The surface this antibody Fv covers on UPF0231 protein VSAL_I2591, from Aliivibrio salmonicida, consists mainly of the C-terminal helix and a neighbouring strand and loop near the N-terminus.

Target sequence: MDYEFKKNTLDGTYHANFSMGHEAMGRWLVEDVAKDTELLAELYKQIAAVKNTQDEWKLSGKVMTLVLTDQEVIVQENALFENSEEEFEEDIHIYDDECISVCGLEDFETMLQSWEAFIRRF

Starting binder: VH: QVQLVQSGAEVKKPGASVKVSCKAFGYTFTDQDIHWVRQAPGQGLEWVGWISPLYGVTNYAQKFQGRVTMTRDTSISTAYMELSRLRSDDTAVYYCARDNFELKALDIWGQGTMVTVSS VL: DIQMTQSPSSVSASVGDRVTIACRASESIDDGLNWYQQRPGKAPQLLIYAASSLQSGVPSRFSGSGSGTDFTLTINSLQPEDFATYYCQQGDFIKSTFGGGTKLEIK

In silico complex, binder last:
């Protein structure tokens, strides 16, 4: 999972470009985490809590739902799976790929640390 | 008194590595970033990269990606820059500088470390 | 990467003159432009940040202006200690960039 963070100098908004298959992670980061340092602290706490366990922790955000486990982290759009899968079956893999991102727990923690370093300065 | 104190001059052969240190005084080391900037003899300033000491997050100029490694030891308020596979055009003074988050500028500079790469 | 273009590369002037140095960014950096002074044999020193804000201890004869892509450093009534090299730098993007420098020499 690769990522690049930018700030629009005209309006002050943040943008996150993630590698293919991880666009949902970028949307979650900008929309649901943003500059919320209390949420960042809670995320680090929960990452530590799930390590070397079989526990799962979930967080429902504005746009996305996050699931943390020791093995993987899943980010999924709240709204897109409310549509009938039958109505979108012929295109479902393309939309599902755009609606969901999966990465390792260590990669997720590294990404959050990079985001925090970015928003503290930029 | 805020200051950055760098390690002494280095003479290296092509193909070697160099590691320059930068010790911070007079401020909370993890509250600001450290940039590395080099200057070849008679040339301008060239940005190498930065390290954010809290988690050790780094960003490097494309030119140095794969050859530079920036690290820190927060217990001694010290940043490091290591440059590998040295060549003669890496001969320069290497500066560390504090990126002040309020100013968004490099407000305190180390004294510089001369690195000479010669056969 | 953001490219920073300084002009002129050098300028000769006399004590008491007014000098203007230009810096252009390849993309908009809003007011994220800083100016540094480097005297021979010394580390650079911060002069101006956020395009126009004077760093503490910098004489009022120095001023900066501009936003977006075009920026100017002006030195009014040059003093002997002002003969140095001047660099612009953008710190607004995640990867910083310096201009090529402007050497200010005594005429």
């Amino acid at each position: 999972m690769d990522y690049e963070f930018k700030k629009n100098t005209l309006d002050g908004t943040y943008h996150a470009n993630f590698s293919m298959g991880h666009e949902a992670m970028g949307r979650w980061l900008v929309e649901d985490v943003a500059k919320d340092t209390e949420l960042l602290a809670e995320l680090y706490k929960q990452i530590a809590a799930v390590k070397n366990t079989q526990d799962e922790w979930k967080l429902s955000g504005k746009v996305m739902t996050l699931v943390l486990t020791d093995q993987e982290v899943i980010v999924q759009e709240n709204a897109l799976f409310e549509n009938s899968e039958e109505e979108f079956e012929e295109d479902i893999h393309i939309y599902d790929d755009e609606c969901i991102s999966v990465c390792g727990l260590e990669d997720f923690e590294t990404m959050l640390q990079s985001w925090e370093a970015f928003i503290r300065r930029f | 008194q805020v200051q950055l104190v760098q390690s002494g001059a280095e003479v290296k052969k092509p193909g070697a590595s160099v590691k320059v240190s930068c010790k911070a005084f007079g401020y909370t080391f993890t509250d600001q970033d450290i940039h590395w900037v080099r200057q070849a003899p008679g040339q301008g300033l060239e940005w190498v990269g930065w390290i954010s000491p809290l988690y050790g997050v780094t960003n490097y100029a494309q030119k140095f990606q794969g050859r530079v490694t920036m690290t820190r030891d927060t217990s001694i308020s010290t940043a490091y820059m290591e440059l590998s596979r040295l060549r003669s055009d890496d001969t320069a003074v290497y500066y560390c500088a504090r990126d002040n988050f309020e100013l968004k500028a490099l407000d305190i500079w180390g004294q510089g470390t001369m690195v000479t790469v010669s056969s | 990467d953001i490219q920073m273009t300084q002009s002129p590369s050098s300028v000769s002037a006399s004590v008491g003159d007014r000098v203007t140095i230009a810096c252009r960014a390849s993309e908009s950096i809003d007011d994220g432009l800083n100016w540094y002074q480097q005297r021979p044999g010394k580390a650079p020193q911060l002069l101006i940040y956020a395009a126009s804000s004077l760093q503490s201890g910098v004489p009022s004869r120095f001023s900066g202006s501009g936003s977006g892509t075009d920026f100017t450093l002006t030195i009014n009534s040059l003093q002997p200690e002002d003969f140095a090299t001047y660099y612009c730098q953008q710190g607004d993007f995640i990867k910083s960039t310096f201009g090529g420098g402007t050497k200010l020499e005594i005429k």

Every structure and outcome here reflects a computed view of the interface, not a laboratory result. Numbering runs sequentially along each chain. Binder residues are marked heavy-chain or light-chain, and unmarked residues are the target's. Each mutant is made from and compared with the reference, the best design so far, which is initially the starting binder.

Heavy-chain Lys104 rests against Arg121 and forms a backbone hydrogen bond to it, close to the like charge of Lys7. How does heavy-chain K104Q compare with the reference in predicted affinity?

It falls far short. The glutamine meets Phe122, the binder shifts, and heavy-chain Tyr55 loses its hydrogen bond to Glu116. The lysine's hold on Arg121 probably helps set the pose despite the nearby positive charge.

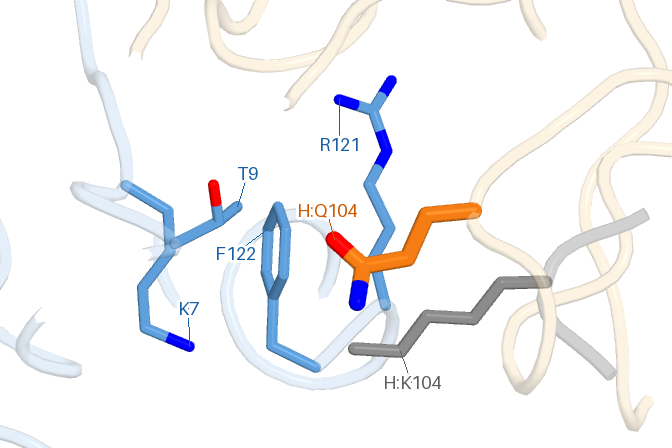
Heavy-chain K104Q, with the old side chain gray, the new one orange, and target Lys7, Thr9, Arg121 and Phe122 blue. Here and below, any dashes link polar atoms that lie close in one sampled model; some don't hold up in repeat predictions, and the text doesn't count them.

Heavy-chain Asp99 forms a salt bridge with Arg121, while light-chain Ser28 and Asp30 contact Thr9. What is the predicted effect on binding of heavy-chain D99E with light-chain S28T and D30H?

Strongly negative. No reliable pose emerges. The longer glutamate may misplace the salt bridge, but the three substitutions cannot be judged separately.

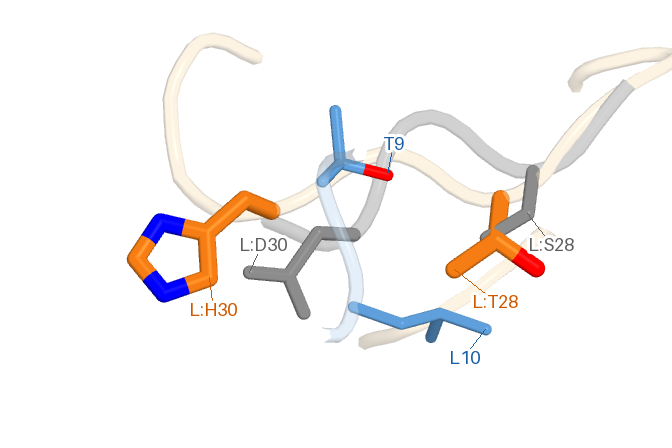
Light-chain S28T and D30H beside target Thr9 and Leu10.

Light-chain Asp92 only grazes Thr9 and Phe122. Is the predicted binding of light-chain D92F stronger or weaker?

Slightly stronger, and this mutant becomes the reference. The ring lies against Thr9, probably offering the threonine's methyl group a nonpolar surface that aspartate lacks.

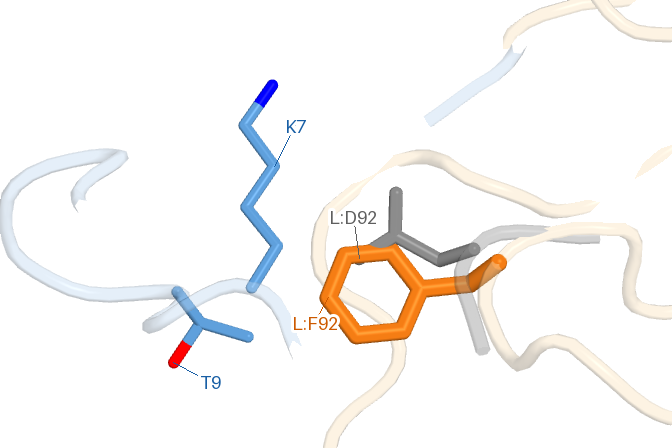
Light-chain D92F with target Lys7 and Thr9.

Heavy-chain Phe101 lies against Arg120 and Arg121, heavy-chain Lys104 holds Arg121, and light-chain Ile94 touches Phe122. Is a mutant with heavy-chain F101Y and K104W plus light-chain I94L predicted to bind more strongly?

No, it appears to bind far more weakly and cannot be placed with confidence. Tryptophan may crowd the space around Arg121, though either other substitution could contribute.

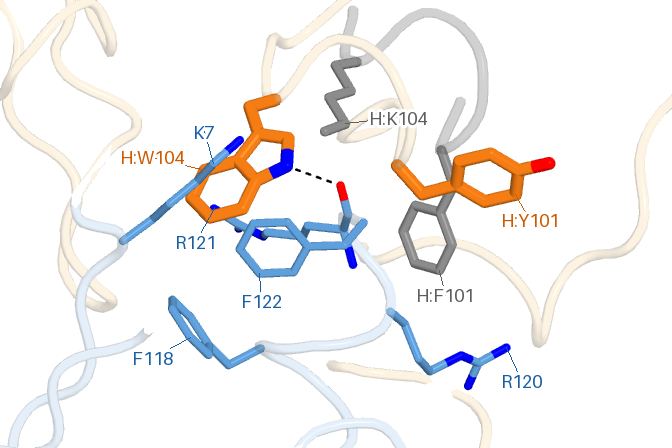
Heavy-chain K104W and F101Y near target Lys7, Arg120 and Arg121.

Heavy-chain Ser52 makes only faint contact with Ala117 and Arg120. With heavy-chain S52D, would the modelled complex be more or less stable?

Less stable. The aspartate touches Ala117 and forms a salt bridge with Arg120, but heavy-chain Lys104 loses its backbone hydrogen bond to Arg121, and contacts from neighbouring binder residues to Tyr44 and Gln113 lapse. The new charge pair seems not to repay these losses.

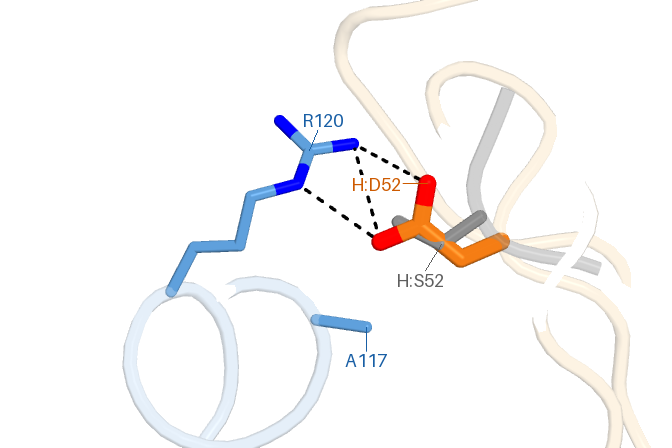
Heavy-chain S52D with target Ala117 and Arg120.

Heavy-chain Asp99 both touches Arg121 and pairs with its charge. How does the predicted affinity of heavy-chain D99L compare with the reference?

It falls far below, with no dependable pose. Leucine is similarly branched but cannot form the salt bridge, so it probably leaves the arginine without an important partner.

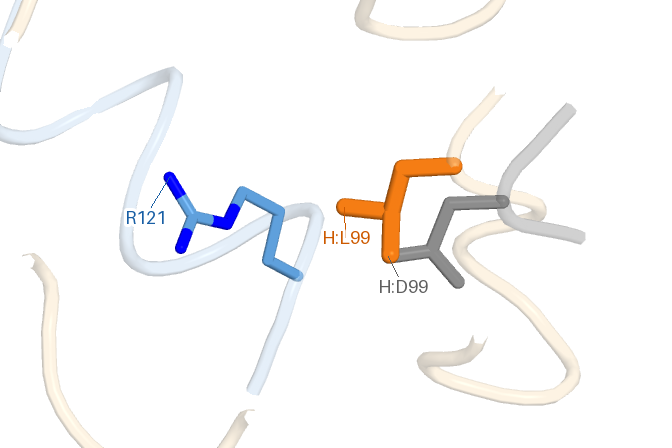
Heavy-chain D99L beside target Arg121.

Heavy-chain Leu54 leans on Arg120. What effect is heavy-chain L54E expected to have on binding?

A strongly negative one. Glutamate might seem a natural partner for arginine, but no trustworthy pose results, so contacts cannot explain the loss. Repulsion from nearby Glu116 is one possibility.

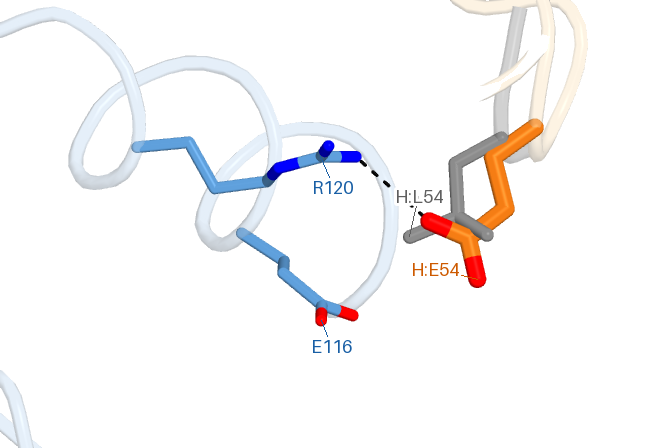
Heavy-chain L54E with target Glu116 and Arg120.

Heavy-chain Asp33 scarcely reaches Arg121, and light-chain Phe93 brushes Phe122. Heavy-chain Tyr55 touches Tyr44, Gln113 and Glu116, hydrogen-bonding to the last. Do heavy-chain D33F and Y55F with light-chain F93D make predicted binding stronger or weaker?

Stronger, and all three enter the reference. Heavy-chain Phe33 covers Ala117 and Arg121, heavy-chain Phe55 lies on Gln113, Glu116 and Ala117, and light-chain Asp93 forms a salt bridge with Lys6. Both the nonpolar cover on the helix and the new charge pair could help, but no substitution can take the credit alone.

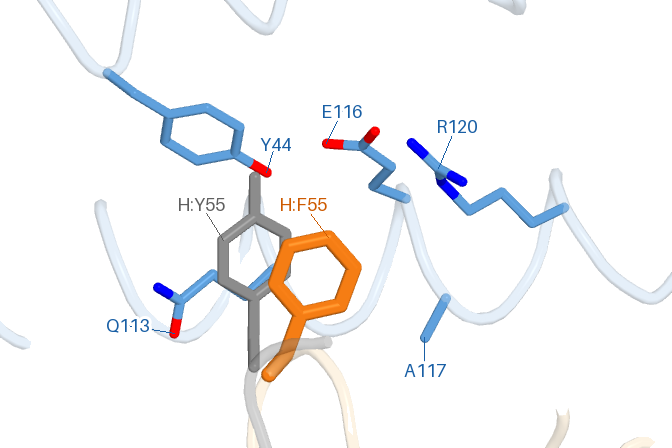
Heavy-chain Y55F among target Tyr44, Gln113, Glu116 and Ala117.

Heavy-chain Phe55 now spans Gln113, Glu116 and Ala117. Is heavy-chain F55L predicted to bind more strongly?

No, it appears comparable, and the reference stays. Leucine gives up Gln113 but keeps Glu116 and Ala117, while other contacts come and go. An aromatic ring seems unnecessary here.

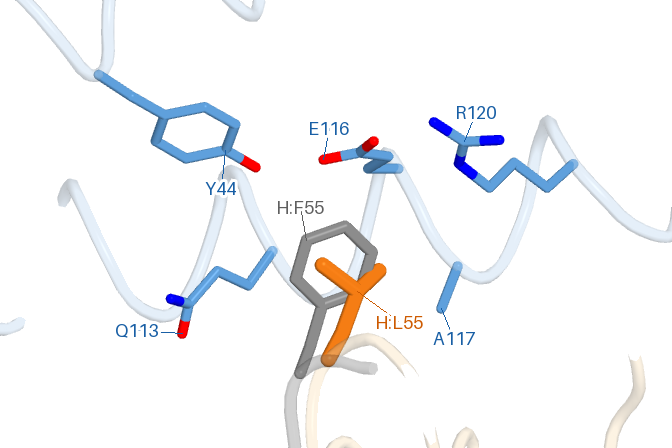
Heavy-chain F55L with target Gln113, Glu116 and Ala117.

Light-chain Ile94 now sits against Phe5 and Phe118. Would light-chain I94N make the modelled complex more or less stable?

About equally stable, so isoleucine stays. Asparagine keeps only the Phe118 contact, suggesting that reaching Phe5 adds little.

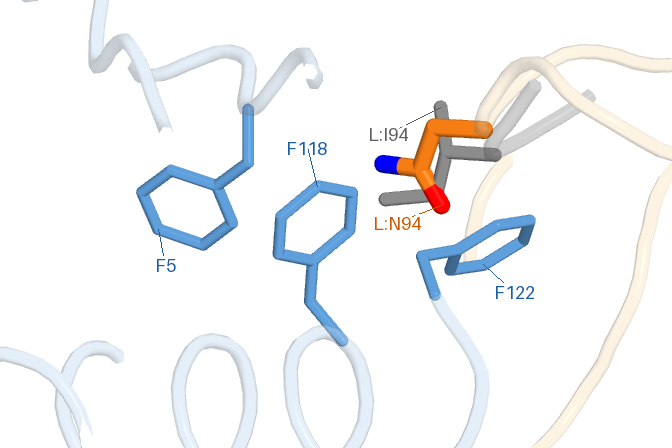
Light-chain I94N near target Phe5, Phe118 and Phe122.

The ring of heavy-chain Phe101 rests on Arg120 and Arg121. How does heavy-chain F101A compare with the reference in computed affinity?

It falls short. Alanine hardly reaches Arg121, and heavy-chain Phe55 loses Glu116 and Ala117. A methyl group is probably too small to support the long arginine side chains.

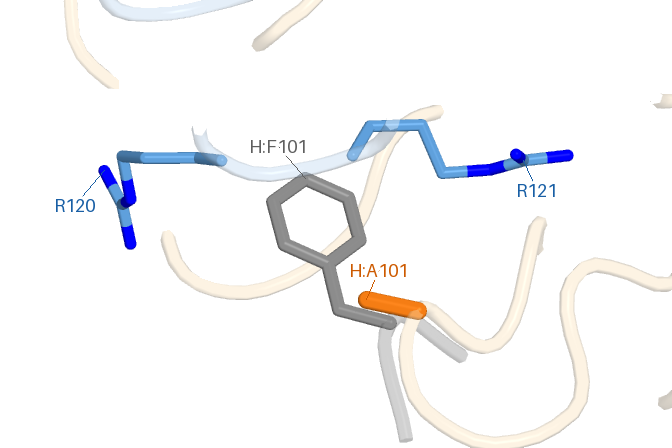
Heavy-chain F101A with target Arg120 and Arg121.

Heavy-chain F101I replaces the same ring on Arg120 and Arg121. What is its predicted effect on binding?

Slightly negative. Isoleucine still touches both arginines, although the salt bridge to Lys6 and some helix contacts disappear elsewhere. Nonpolar bulk seems to do much of the job, with a flat ring fitting a little better.

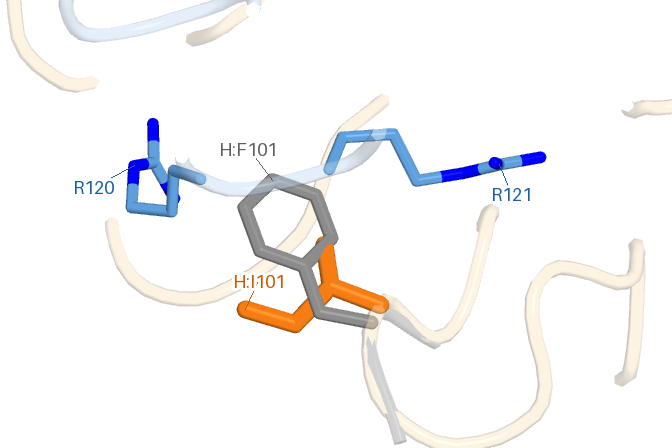
Heavy-chain F101I beside target Arg120 and Arg121.

In the reference, light-chain Ile94 still contacts Phe5 and Phe118. Is binding expected to be stronger or weaker with light-chain I94P?

Slightly stronger, and this becomes the reference. Proline nestles against Phe118 and Phe122. Its compact ring may suit these aromatic faces and steady the loop.

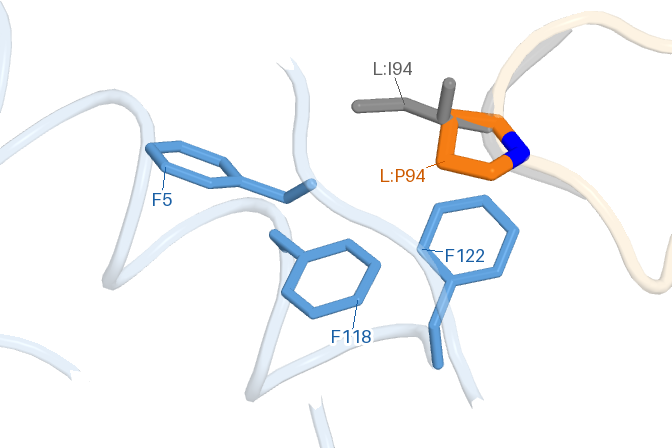
Light-chain I94P with target Phe5, Phe118 and Phe122.

Heavy-chain Leu54 now only skims Arg120, heavy-chain Asp99 pairs with Arg121, and heavy-chain Phe101 touches both. Are heavy-chain L54S, D99Y and F101Q together predicted to strengthen binding?

No, it appears far weaker, and the placement is uncertain. Losing the salt bridge is a plausible cause, as with heavy-chain D99L, and losing the ring may add to it.

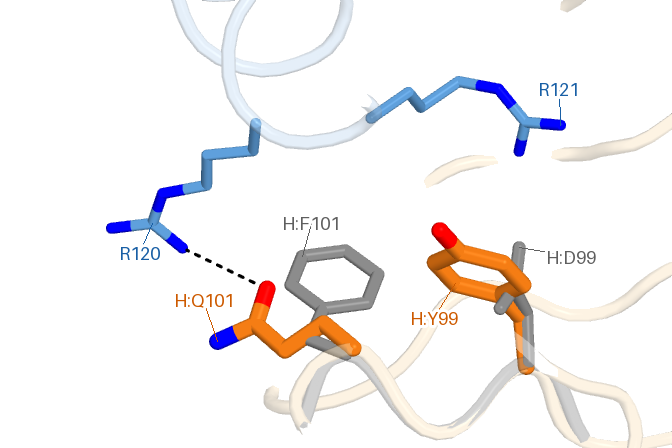
Heavy-chain F101Q and D99Y near target Arg120 and Arg121, with the old binder laid onto the new pose.

Heavy-chain Leu54 grazes Arg120, heavy-chain Val57 contacts Gln113 and Ser114, and light-chain Phe92 covers Lys7 and Thr9. Would heavy-chain L54S and V57Q with light-chain F92Y leave the modelled complex more or less stable?

Much less stable. The serine has no consistent contact, the tyrosine keeps only Thr9, and the glutamine hydrogen-bonds to the backbone of Tyr3 in a shifted pose. Heavy-chain Phe55 loses Glu116 and Ala117, so the shift may be costly, though its cause is not isolated.

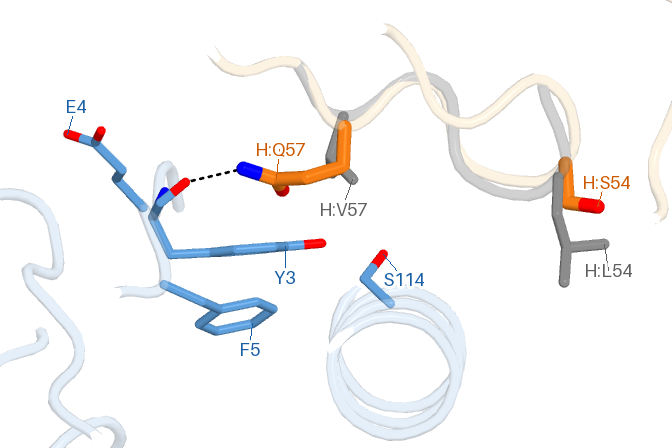
Heavy-chain V57Q and L54S with target Tyr3, Glu4, Phe5 and Ser114, the old binder overlaid on the new pose.

Heavy-chain V57Y alone replaces the valine on Gln113 and Ser114. How does its predicted affinity compare with the reference?

It falls far short. Tyrosine touches Tyr3, Glu4, Phe5 and Ser114 and hydrogen-bonds to the Phe5 backbone, but the binder moves and heavy-chain Phe55 again leaves Glu116 and Ala117. The large ring probably gains its contacts at the expense of the overall fit.

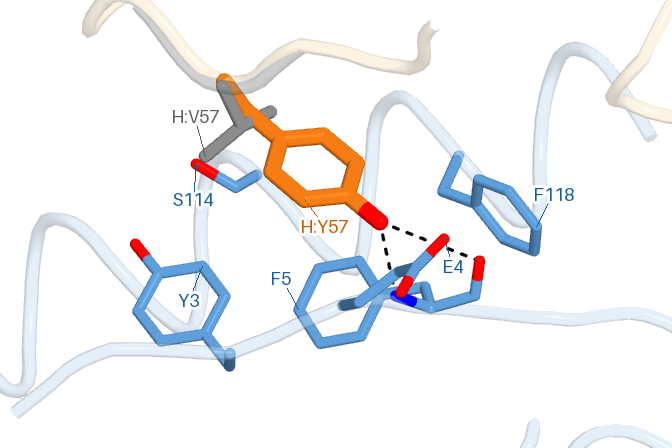
Heavy-chain V57Y with target Tyr3, Glu4, Phe5 and Ser114, the old binder overlaid on the new pose.

Heavy-chain Val57 meets Gln113 and Ser114, heavy-chain Lys104 holds Arg121, and light-chain Pro94 touches Phe118 and Phe122. What is the computed effect on binding of heavy-chain V57L and K104E with light-chain P94M?

Strongly negative. Those contacts all survive, the glutamate adds a salt bridge with Arg121, and the methionine also reaches Phe5. Light-chain Asp93 loses its salt bridge with Lys6, but heavy-chain F55L tolerates that loss, so the contacts do not explain this drop.

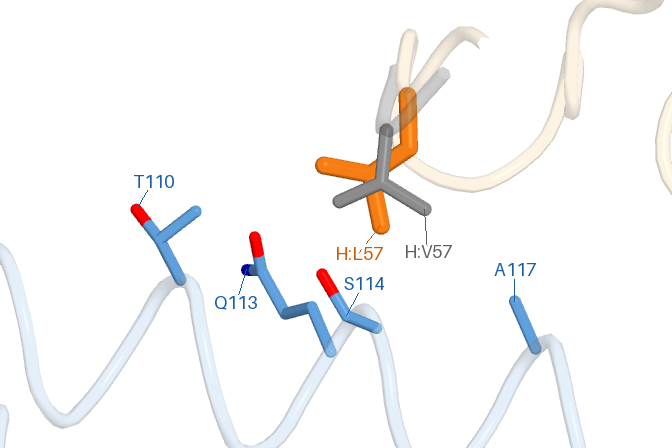
Heavy-chain V57L among target Thr110, Gln113, Ser114 and Ala117.

Heavy-chain Phe101 still lies across Arg120 and Arg121. Is predicted binding stronger or weaker with heavy-chain F101G?

Far weaker, with no reliable pose. Glycine offers no side chain and may loosen the loop, which fits the growing penalty from isoleucine to alanine to glycine.

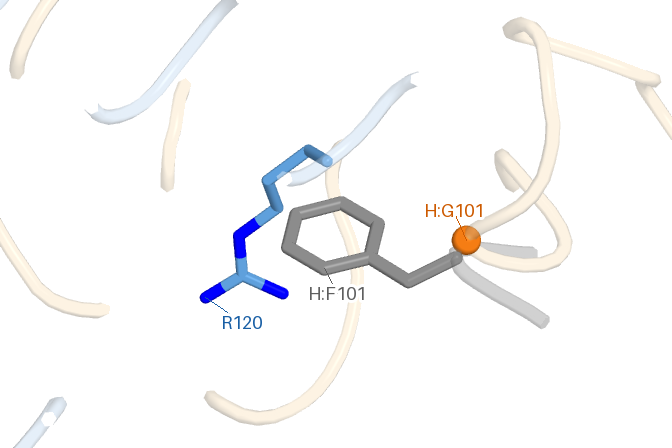
Heavy-chain F101G near target Arg120, with the old binder laid onto the new pose.

Heavy-chain Phe33 covers Ala117 and Arg121, heavy-chain Phe101 meets Arg120 and Arg121, and light-chain Phe92 touches Lys7 and Thr9. Is a mutant with heavy-chain F33Y and F101D plus light-chain F92T predicted to bind more strongly?

No, it appears to bind far more weakly. The tyrosine hydrogen-bonds to the Ala117 backbone and touches Arg121 and Phe122, but the aspartate and threonine hardly reach the target. Losing the contacts of two rings is a likely cause, though each substitution's share is unknown.

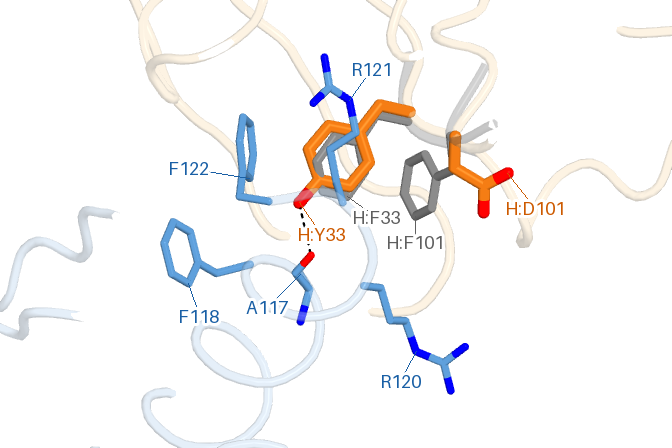
Heavy-chain F33Y and F101D with target Ala117, Arg120, Arg121 and Phe122.

The best design overall carries heavy-chain D33F and Y55F with light-chain D92F, F93D and I94P. It is predicted to bind far better than the starting binder, through a confidently modelled interface.

Final sequence: VH: QVQLVQSGAEVKKPGASVKVSCKAFGYTFTDQFIHWVRQAPGQGLEWVGWISPLFGVTNYAQKFQGRVTMTRDTSISTAYMELSRLRSDDTAVYYCARDNFELKALDIWGQGTMVTVSS VL: DIQMTQSPSSVSASVGDRVTIACRASESIDDGLNWYQQRPGKAPQLLIYAASSLQSGVPSRFSGSGSGTDFTLTINSLQPEDFATYYCQQGFDPKSTFGGGTKLEIK

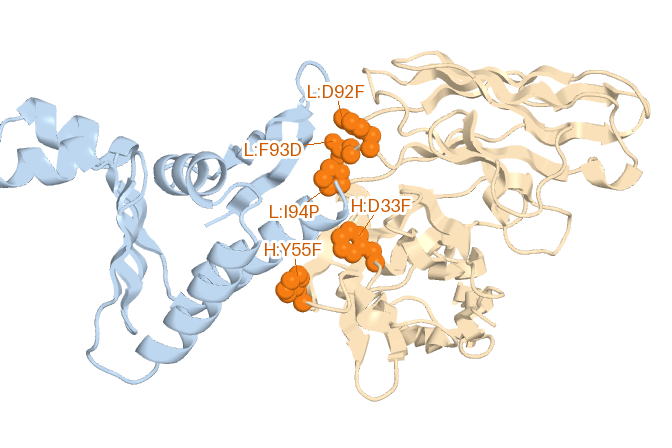
The whole final complex, with the target pale blue, the binder pale orange, and side chains that differ from the start as orange spheres.

The predictions favor a binder built around Arg121. Heavy-chain Asp99 supplies its counter-charge, while heavy-chain Lys104 and light-chain Gly91 make backbone hydrogen bonds to it. Heavy-chain position 101 needs nonpolar bulk across Arg120 and Arg121, with phenylalanine the best of those tried.

Along the helix, they favor a small side chain such as valine at heavy-chain position 57 and accept phenylalanine or leucine at heavy-chain position 55. Heavy-chain Phe33 over Ala117 and light-chain Asp93 opposite Lys6 are supported only as a set with heavy-chain Phe55. Smaller gains come from light-chain Phe92 against Thr9 and light-chain Pro94 against Phe118 and Phe122.

The predictions disfavor removing the charge of heavy-chain Asp99, replacing heavy-chain Lys104, shrinking heavy-chain Phe101 or enlarging heavy-chain Val57. They also disfavor acids at heavy-chain positions 52 and 54, despite nearby Arg120. On this surface, an extra salt bridge or hydrogen bond appears to be worth less than keeping the binder seated on the helix.